Client: The target is a phage protein: MSQLTSLTDFLIASMPKRAMQGFDSQMDEITFIPAQRDIGLGQYRIAVIRYNAVLTWERYPYREHDPKILMTLLMAWLSEDASGLLEETGLESELPEFDIDIIDQDTAIVVVTLPLADALDLIPDKDGPIPFDGQRWRLAAPDIWQADEVTVIPRTEGQA

The starting nanobody, numbered sequentially along its chain, is: EVQLVESGGGLVQPGGSLRLSCAASRFTDDIAFMYWVRQAPGKGLEWVSEINLLLGSTKYPDSVKGRFTISRDNAKNTLYLQMNSLRPEDTAVYYCAAREYGTYVPSSAGYFDYRGQGTLVTVSS

Folding the sequences together gives this model.
């Protein structure tokens, strides 16, 4: 799981369906940052990857969903979900770049580019897929998401 | 409205496999995520898998990663959870759940728009 997946899930969960039609995301220019170190509890960081996340909307409905709302959601995510990973490795994160190209009276092409990073952390696991340093390991999950309680809170209870 | 019905639960020995199914009465284009969650006796819900229906990406917590696989068959309106290498601590009621676009709440809140009634999985010798 990656920061890109976390970001795109947040946007999908926060935006109406019409604003997400034609949306795509990709990792571009993936590079490795040497960040090998013991991170405690027998765990080991073998690398950090840095990439340009490219978010594209081919048909953004700018009259129905203000692009400033998208800009605000992105900054909210960055301010709360910032891992500090670029700072920790001596790199500063760059702010998102937005390109908006109005193509007709109802839609625009929107491209958002921002740098993201993910740690490649190894957890000891004798059944793990990764052989390294005389033992076997698995990749750490970036987050363990867990619901504390399930409640059926119907957004449209009784509607079709 | 969306109604979710789970099936495929039962008794299985440790190390065994089981496939859960979740039939939807209908899929709407408004559903963005689907989930499998479980509840062991005396515990809250634990998320065990997620699929992003727009992008196709999947997520798993460390407790099940590599053992469980979420998948979807759009033609049959069915969500699956393939569970392998089952352990006694996997014993729980398993629920299929869904969230629509634009319904974000903080992840600690455990919010879902729709949930099934659950199917019991018991892993014991």
């Amino acid at each position: 799981m990656s920061q890109l997946t976390s970001l795109t899930d947040f946007l999908i969960a926060s935006m109406p369906k019409r604003a997400m039609q034609g949306f795509d995301s990709q990792m571009d220019e993936i590079t490795f940052i040497p960040a090998q170190r013991d991170i405690g509890l027998g765990q080991y960081r073998i690398a950090v990857i840095r990439y340009n996340a490219v978010l594209t909307w081919e048909r953004y409905p700018y009259r129905e969903h203000d692009p400033k709302i998208l800009m605000t959601l992105l900054m909210a995510w960055l301010s709360e979900d910032a891992s500090g990973l670029l700072e920790e490795t001596g790199l500063e994160s760059e702010l998102p770049e937005f390109d908006i190209d109005i193509i007709d009276q109802d839609t625009a092409i929107v491209v958002v580019t921002l740098p993201l990073a993910d740690a490649l952390d190894l957890i000891p696991d004798k059944d793990g897929p990764i052989p390294f340093d005389g033992q076997r390991w698995r990749l750490a999950a970036p987050d363990i998401w867990q619901a504390d309680e399930v409640t059926v809170i119907p957004r449209t209870e009784g509607q079709a | 409205e969306v109604q979710l019905v789970e099936s495929g639960g039962g008794l299985v020995q440790p190390g065994g496999s089981l496939r859960l199914s979740c039939a939807a009465s209908r899929f709407t284009d408004d559903i963005a995520f689907m989930y499998w969650v479980r509840q062991a006796p005396g515990k809250g819900l634990e998320w065990v898998s997620e699929i992003n229906l727009l992008l196709g990406s999947t997520k798993y917590p460390d407790s099940v990663k590599g053992r469980f696989t979420i998948s979807r068959d759009n033609a049959k309106n069915t969500l699956y959870l393939q569970m392998n290498s089952l352990r006694p601590e996997d014993t729980a009621v398993y629920y299929c759940a869904a969230r629509e676009y634009g319904t974000y709440v903080p992840s600690s809140a455990g919010y879902f728009d729709y949930r099934g009634q659950g199917t019991l999985v018991t892993v014991s010798s």

Consultant: All structures and outcomes here come from computed predictions, not from measured affinities.

Client: What does Tyr35→Asn/Tyr104→Trp/Ser107→Met do to the nanobody?

Consultant: Predicted affinity is essentially unchanged, so the starting design remains the current lead. In CDR3, Tyr104 rests against target Phe10 and Ala13 and forms a backbone hydrogen bond with Ala13, whereas tryptophan only grazes Ala13. Position 107 loses target Trp145, binder Asp29 stops packing against target Lys17, and position 35 has no steady contact either way. The contacts don't explain why these losses are tolerated.

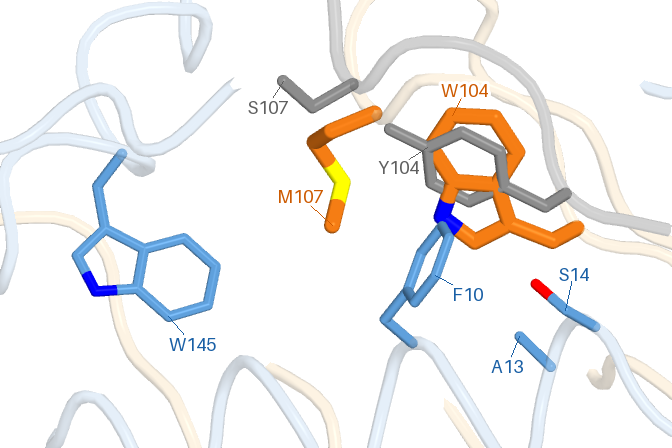
Tyr104→Trp/Ser107→Met near target Phe10, Ala13 and Trp145, with old side chains gray, new ones orange and target residues blue. Throughout, dashed lines are the polar contacts of just the one model drawn; some don't hold up in repeat predictions, and the text doesn't count them.

Client: What about Leu55→Gly/Ser107→Tyr?

Consultant: The modelled interface deteriorates. Leu55 in CDR2 nestles against target Thr8, Ile12 and Phe23, while Ser107 meets target Trp145. Glycine probably gives up that hydrophobic packing, but the variant has no reliable pose, and either substitution could be responsible.

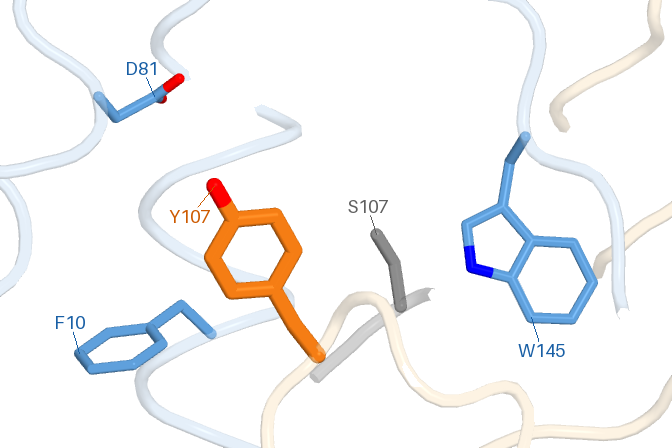
Ser107→Tyr overlaid on the lead's pose, near target Phe10, Asp81 and Trp145.

Client: And Asp29→Glu/Ala32→Met, in CDR1?

Consultant: Predicted affinity decreases sharply. Asp29 forms a salt bridge with target Lys17, and Ala32 just brushes target Ile12. The new contacts are uncertain. Glutamate keeps the charge but may misalign the bridge, while methionine may need more room than is available.

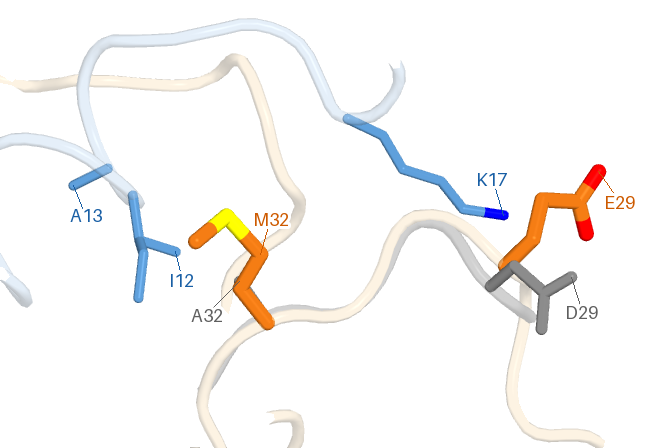
Asp29→Glu/Ala32→Met overlaid on the lead's pose, beside target Ile12, Ala13 and Lys17.

Client: How does Ala32→Phe/Lys59→Ser fare?

Consultant: It is expected to be a much weaker binder. Lys59 in CDR2 lies against target Met1 and Thr5 and forms a salt bridge with target Asp9. Serine cannot supply that charge, and phenylalanine may crowd position 32, though no dependable pose supports either explanation.

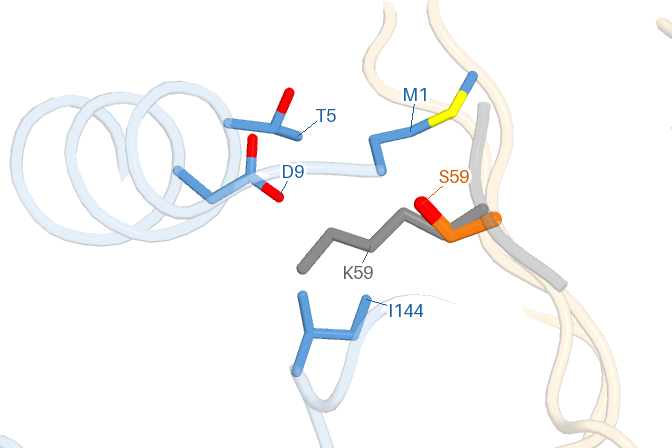
Lys59→Ser with target Met1, Thr5, Asp9 and Ile144.

Client: What happens with Tyr101→Pro/Ser107→Asn/Tyr111→Leu?

Consultant: The modelled interface deteriorates severely. Tyr101 in CDR3 spans target Ile12, Pro16, Lys17 and Met20, while Ser107 and Tyr111 meet target Trp145 and Ile153, respectively. The variant cannot be placed confidently. Losing two aromatic rings may cost packing, and proline could distort the loop.

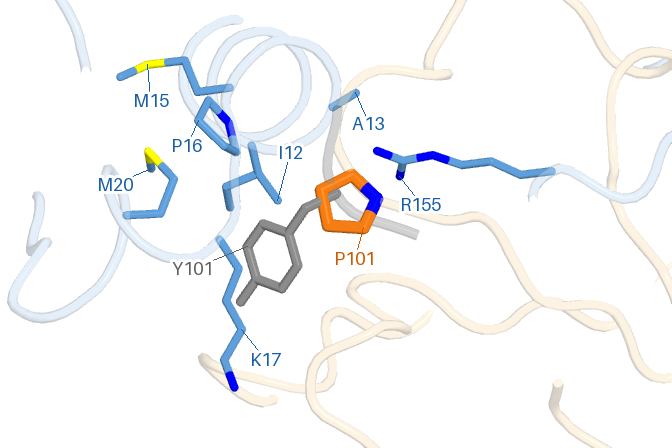
Tyr101→Pro superimposed on the lead's pose, among target Ile12, Pro16, Lys17 and Met20.

Client: And Ala32→Val/Lys59→Tyr/Phe112→Tyr?

Consultant: Together they are expected to hurt greatly. Tyrosine at 59 cannot keep the salt bridge to target Asp9. Phe112 in CDR3 sits against target Trp145 and Val150, a nonpolar patch that may not welcome a hydroxyl, and valine adds bulk near target Ile12. With the pose unresolved, these remain inferences.

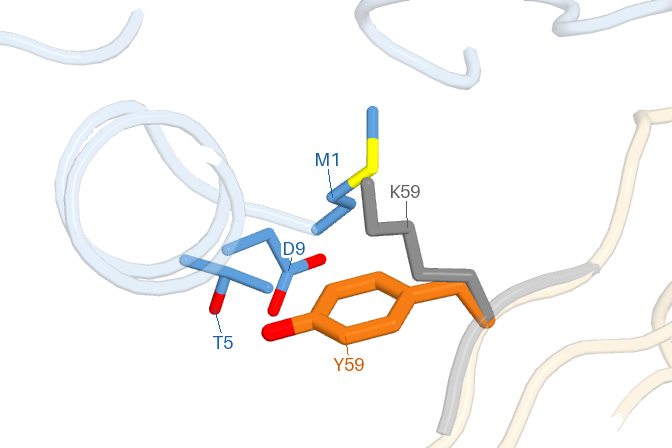
Lys59→Tyr overlaid on the lead's pose, near target Met1, Thr5 and Asp9.

Client: What follows from Asp30→Gly/Leu55→Thr/Ala109→Lys?

Consultant: Predicted affinity decreases. Asp30 and Ala109 only skim target Lys17 and Glu149, respectively, so Leu55 has the most contact to lose. Smaller, more polar threonine may cover target Ile12 and Phe23 poorly, but its effect isn't isolated and no reliable pose emerges.

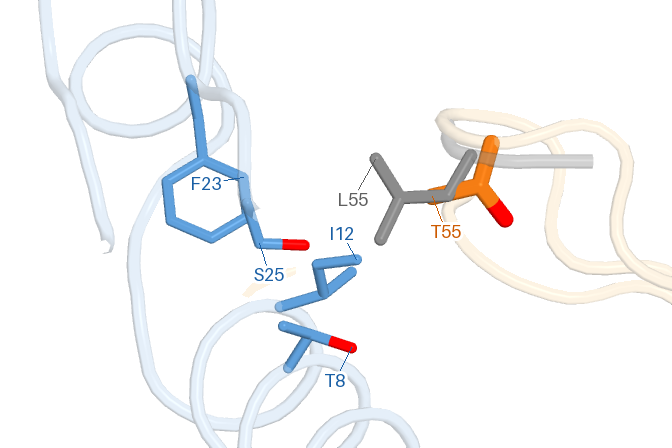
Leu55→Thr beside target Thr8, Ile12 and Phe23.

Client: How about Asn52→Asp/Ser57→Gly/Ser107→Val?

Consultant: A far weaker binder is expected. Asn52 in CDR2 hydrogen-bonds to target Asp9, so aspartate could turn an attraction into repulsion between two acids. Ser57's light touch on target Thr5 and Ser107's contact with target Trp145 may also change, but the variant's placement is uncertain.

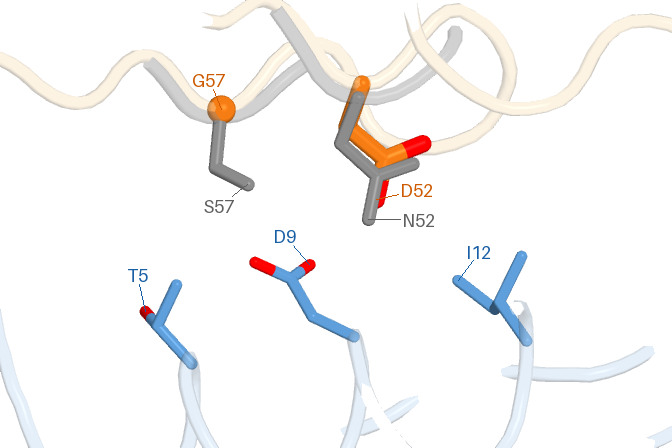
Asn52→Asp/Ser57→Gly superimposed on the lead's pose, with target Thr5, Asp9 and Ile12.

Client: What does Asp29→Tyr/Tyr104→Leu/Tyr111→Trp do?

Consultant: Predicted affinity decreases steeply. The variant, which has no trustworthy pose, removes the charge facing target Lys17 and the ring against target Phe10 and Ala13, and enlarges the ring beside target Ile153. Any of these could contribute.

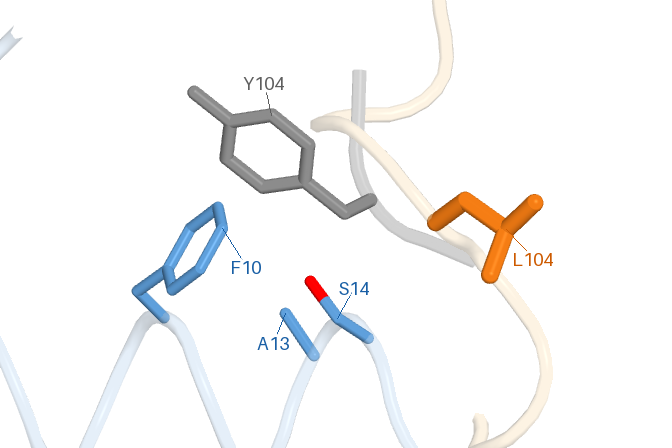
Tyr104→Leu overlaid on the lead's pose, beside target Phe10, Ala13 and Ser14.

Client: And Thr103→Lys/Phe112→Tyr?

Consultant: This pair is expected to hurt. Thr103 bonds to target Ala13 through its backbone, which lysine could in principle preserve. The hydroxyl near target Trp145 and Val150 is again a suspect, but the new contacts are unresolved and neither substitution appears alone.

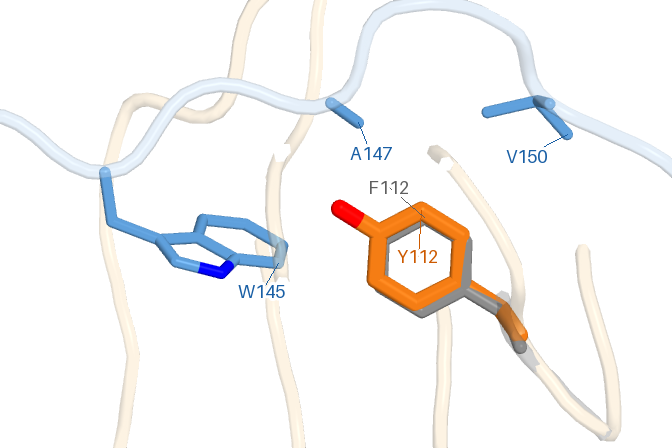
Phe112→Tyr laid onto the lead's pose, near target Trp145, Ala147 and Val150.

Client: How does Ser57→Glu/Gly102→Met compare?

Consultant: The modelled interface deteriorates. Ser57 hardly reaches target Thr5, but Gly102 in CDR3 makes backbone hydrogen bonds with target Ile12, Ala13 and Met15, at the end of a helix. A side chain might obstruct so close an approach, although there is no firm pose to show it.

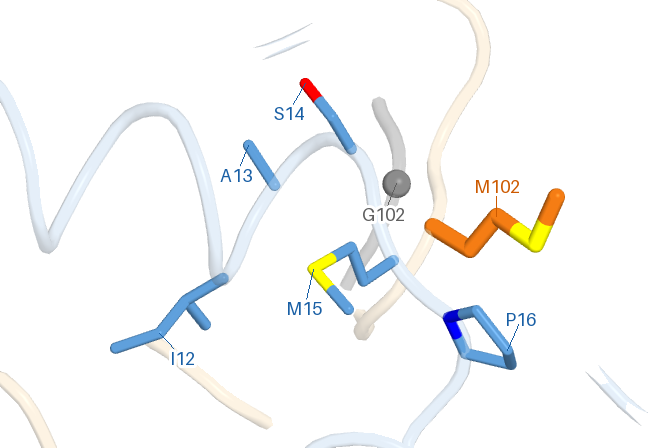
Gly102→Met with target Ile12, Ala13 and Met15.

Client: What about Tyr35→Asn/Tyr101→His/Tyr111→Phe?

Consultant: It is expected to be a much weaker binder. Tyr35 has no steady target contact, and its substitution was tolerated in another combination, which points tentatively to the other two. Histidine may cover target Ile12, Pro16 and Met20 less well, while phenylalanine drops a hydroxyl near target Ile153. The variant's pose is undetermined.

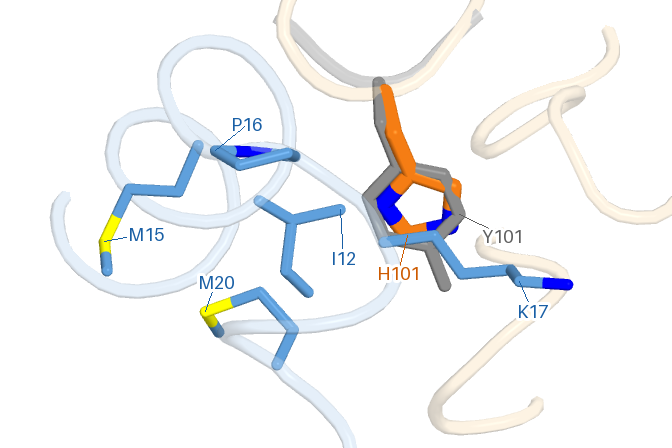
Tyr101→His among target Ile12, Pro16, Lys17 and Met20.

Client: And Asp30→Gln/Asp113→Asn?

Consultant: Predicted affinity increases, and this variant becomes the current lead. Position 30 in CDR1 grazes target Lys17 before and after. Asp113 in CDR3 skims target Val152, Ile153 and Arg155, whereas asparagine holds no steady contact. Binder Asp29 loses its packing against target Lys17 but keeps the salt bridge. Removing two negative charges might suit this acidic target, but the contacts don't explain the gain.

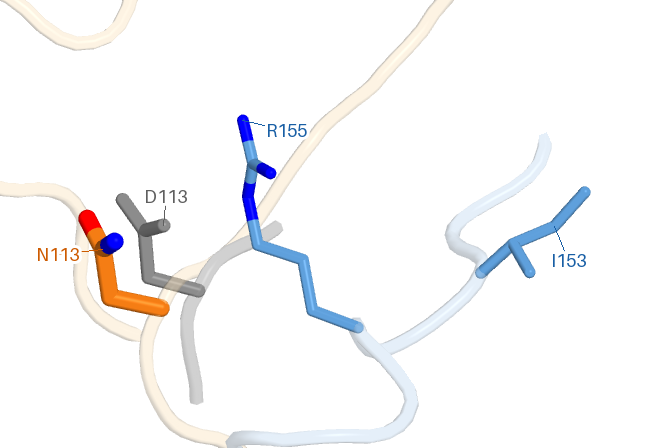
Asp113→Asn near target Ile153 and Arg155.

Client: On that background, what does Asp29→Glu/Tyr101→Phe/Tyr104→Thr do?

Consultant: The modelled interface deteriorates badly. In the current lead, Asp29 holds target Lys17 through a salt bridge and a backbone hydrogen bond, Tyr101 covers target Ile12, Pro16, Lys17 and Met20, and Tyr104 meets target Phe10 and Ala13. The longer acid, the missing hydroxyl or the lost ring could each matter, and no reliable pose separates them.

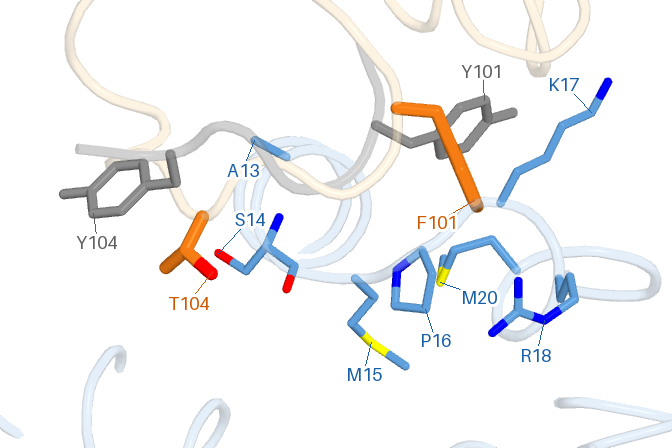
Tyr101→Phe/Tyr104→Thr overlaid on the lead's pose, near target Ala13, Pro16, Lys17 and Met20.

Client: What about Glu50→Asp/Ser57→Glu/Ser107→Arg?

Consultant: The modelled interface improves, making this the current lead. Glu50 in CDR2 sits close to the like-charged target Asp9, while the shorter aspartate has no steady contact, which plausibly eases repulsion. Glu57 gains a faint touch on target Thr5, position 107 has no stable contact before or after, and binder Ala109 now settles against target Trp145. No single substitution can take the credit.

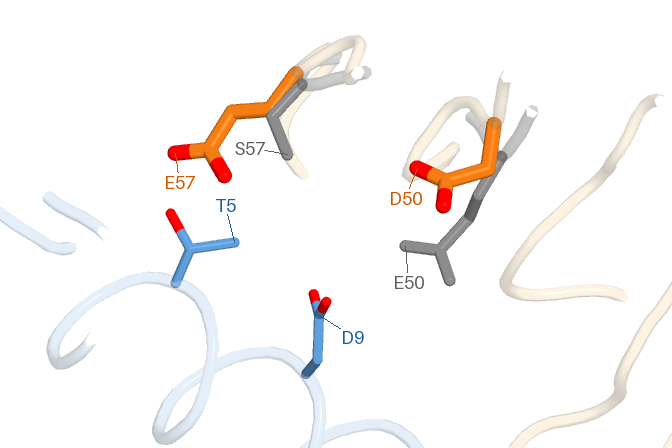
Glu50→Asp/Ser57→Glu beside target Thr5 and Asp9.

Client: Which design comes out best overall?

Consultant: The one carrying Asp30→Gln/Glu50→Asp/Ser57→Glu/Ser107→Arg/Asp113→Asn. It is expected to be a much stronger binder than the start, and its interface is modelled with moderate confidence. Its sequence is: EVQLVESGGGLVQPGGSLRLSCAASRFTDQIAFMYWVRQAPGKGLEWVSDINLLLGETKYPDSVKGRFTISRDNAKNTLYLQMNSLRPEDTAVYYCAAREYGTYVPRSAGYFNYRGQGTLVTVSS

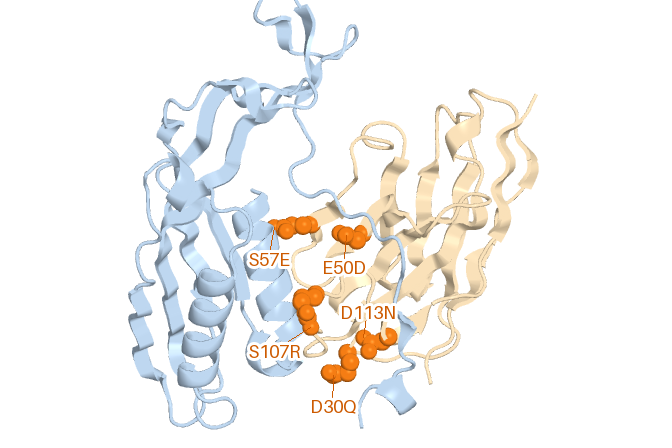
The whole final complex, with the target pale blue, the binder pale orange and side chains that differ from the start as orange spheres.

Client: So what does this target want from a binder?

Consultant: The predictions favor preserving the main contacts and adjusting charge around them, although substitutions always come in groups, so individual preferences are inferred.

Around target Ile12 and Ala13, they favor hydrophobic binder residues Phe33, Leu54 and Leu55, tyrosine at 101, an aromatic ring at 104, small Ala32 and Gly102, and backbone hydrogen bonds from positions 102 to 104. Target Asp9 suits neutral Asn52 and positive Lys59, while target Lys17 and Arg138 pair with binder Asp29 and Asp62, respectively.

Along target Trp145 to Arg155, packing comes from the binder's framework Leu45 and Trp47 and from Ala109, Tyr111, Phe112 and Tyr114, with backbone hydrogen bonds from Gly110 and Phe112.

The predictions disfavor combinations that add bulk at binder positions 32 or 102, shrink Leu55, replace Tyr101, Tyr111 or Phe112, disturb the salt bridges from Asp29 and Lys59, or put an acid right against target Asp9.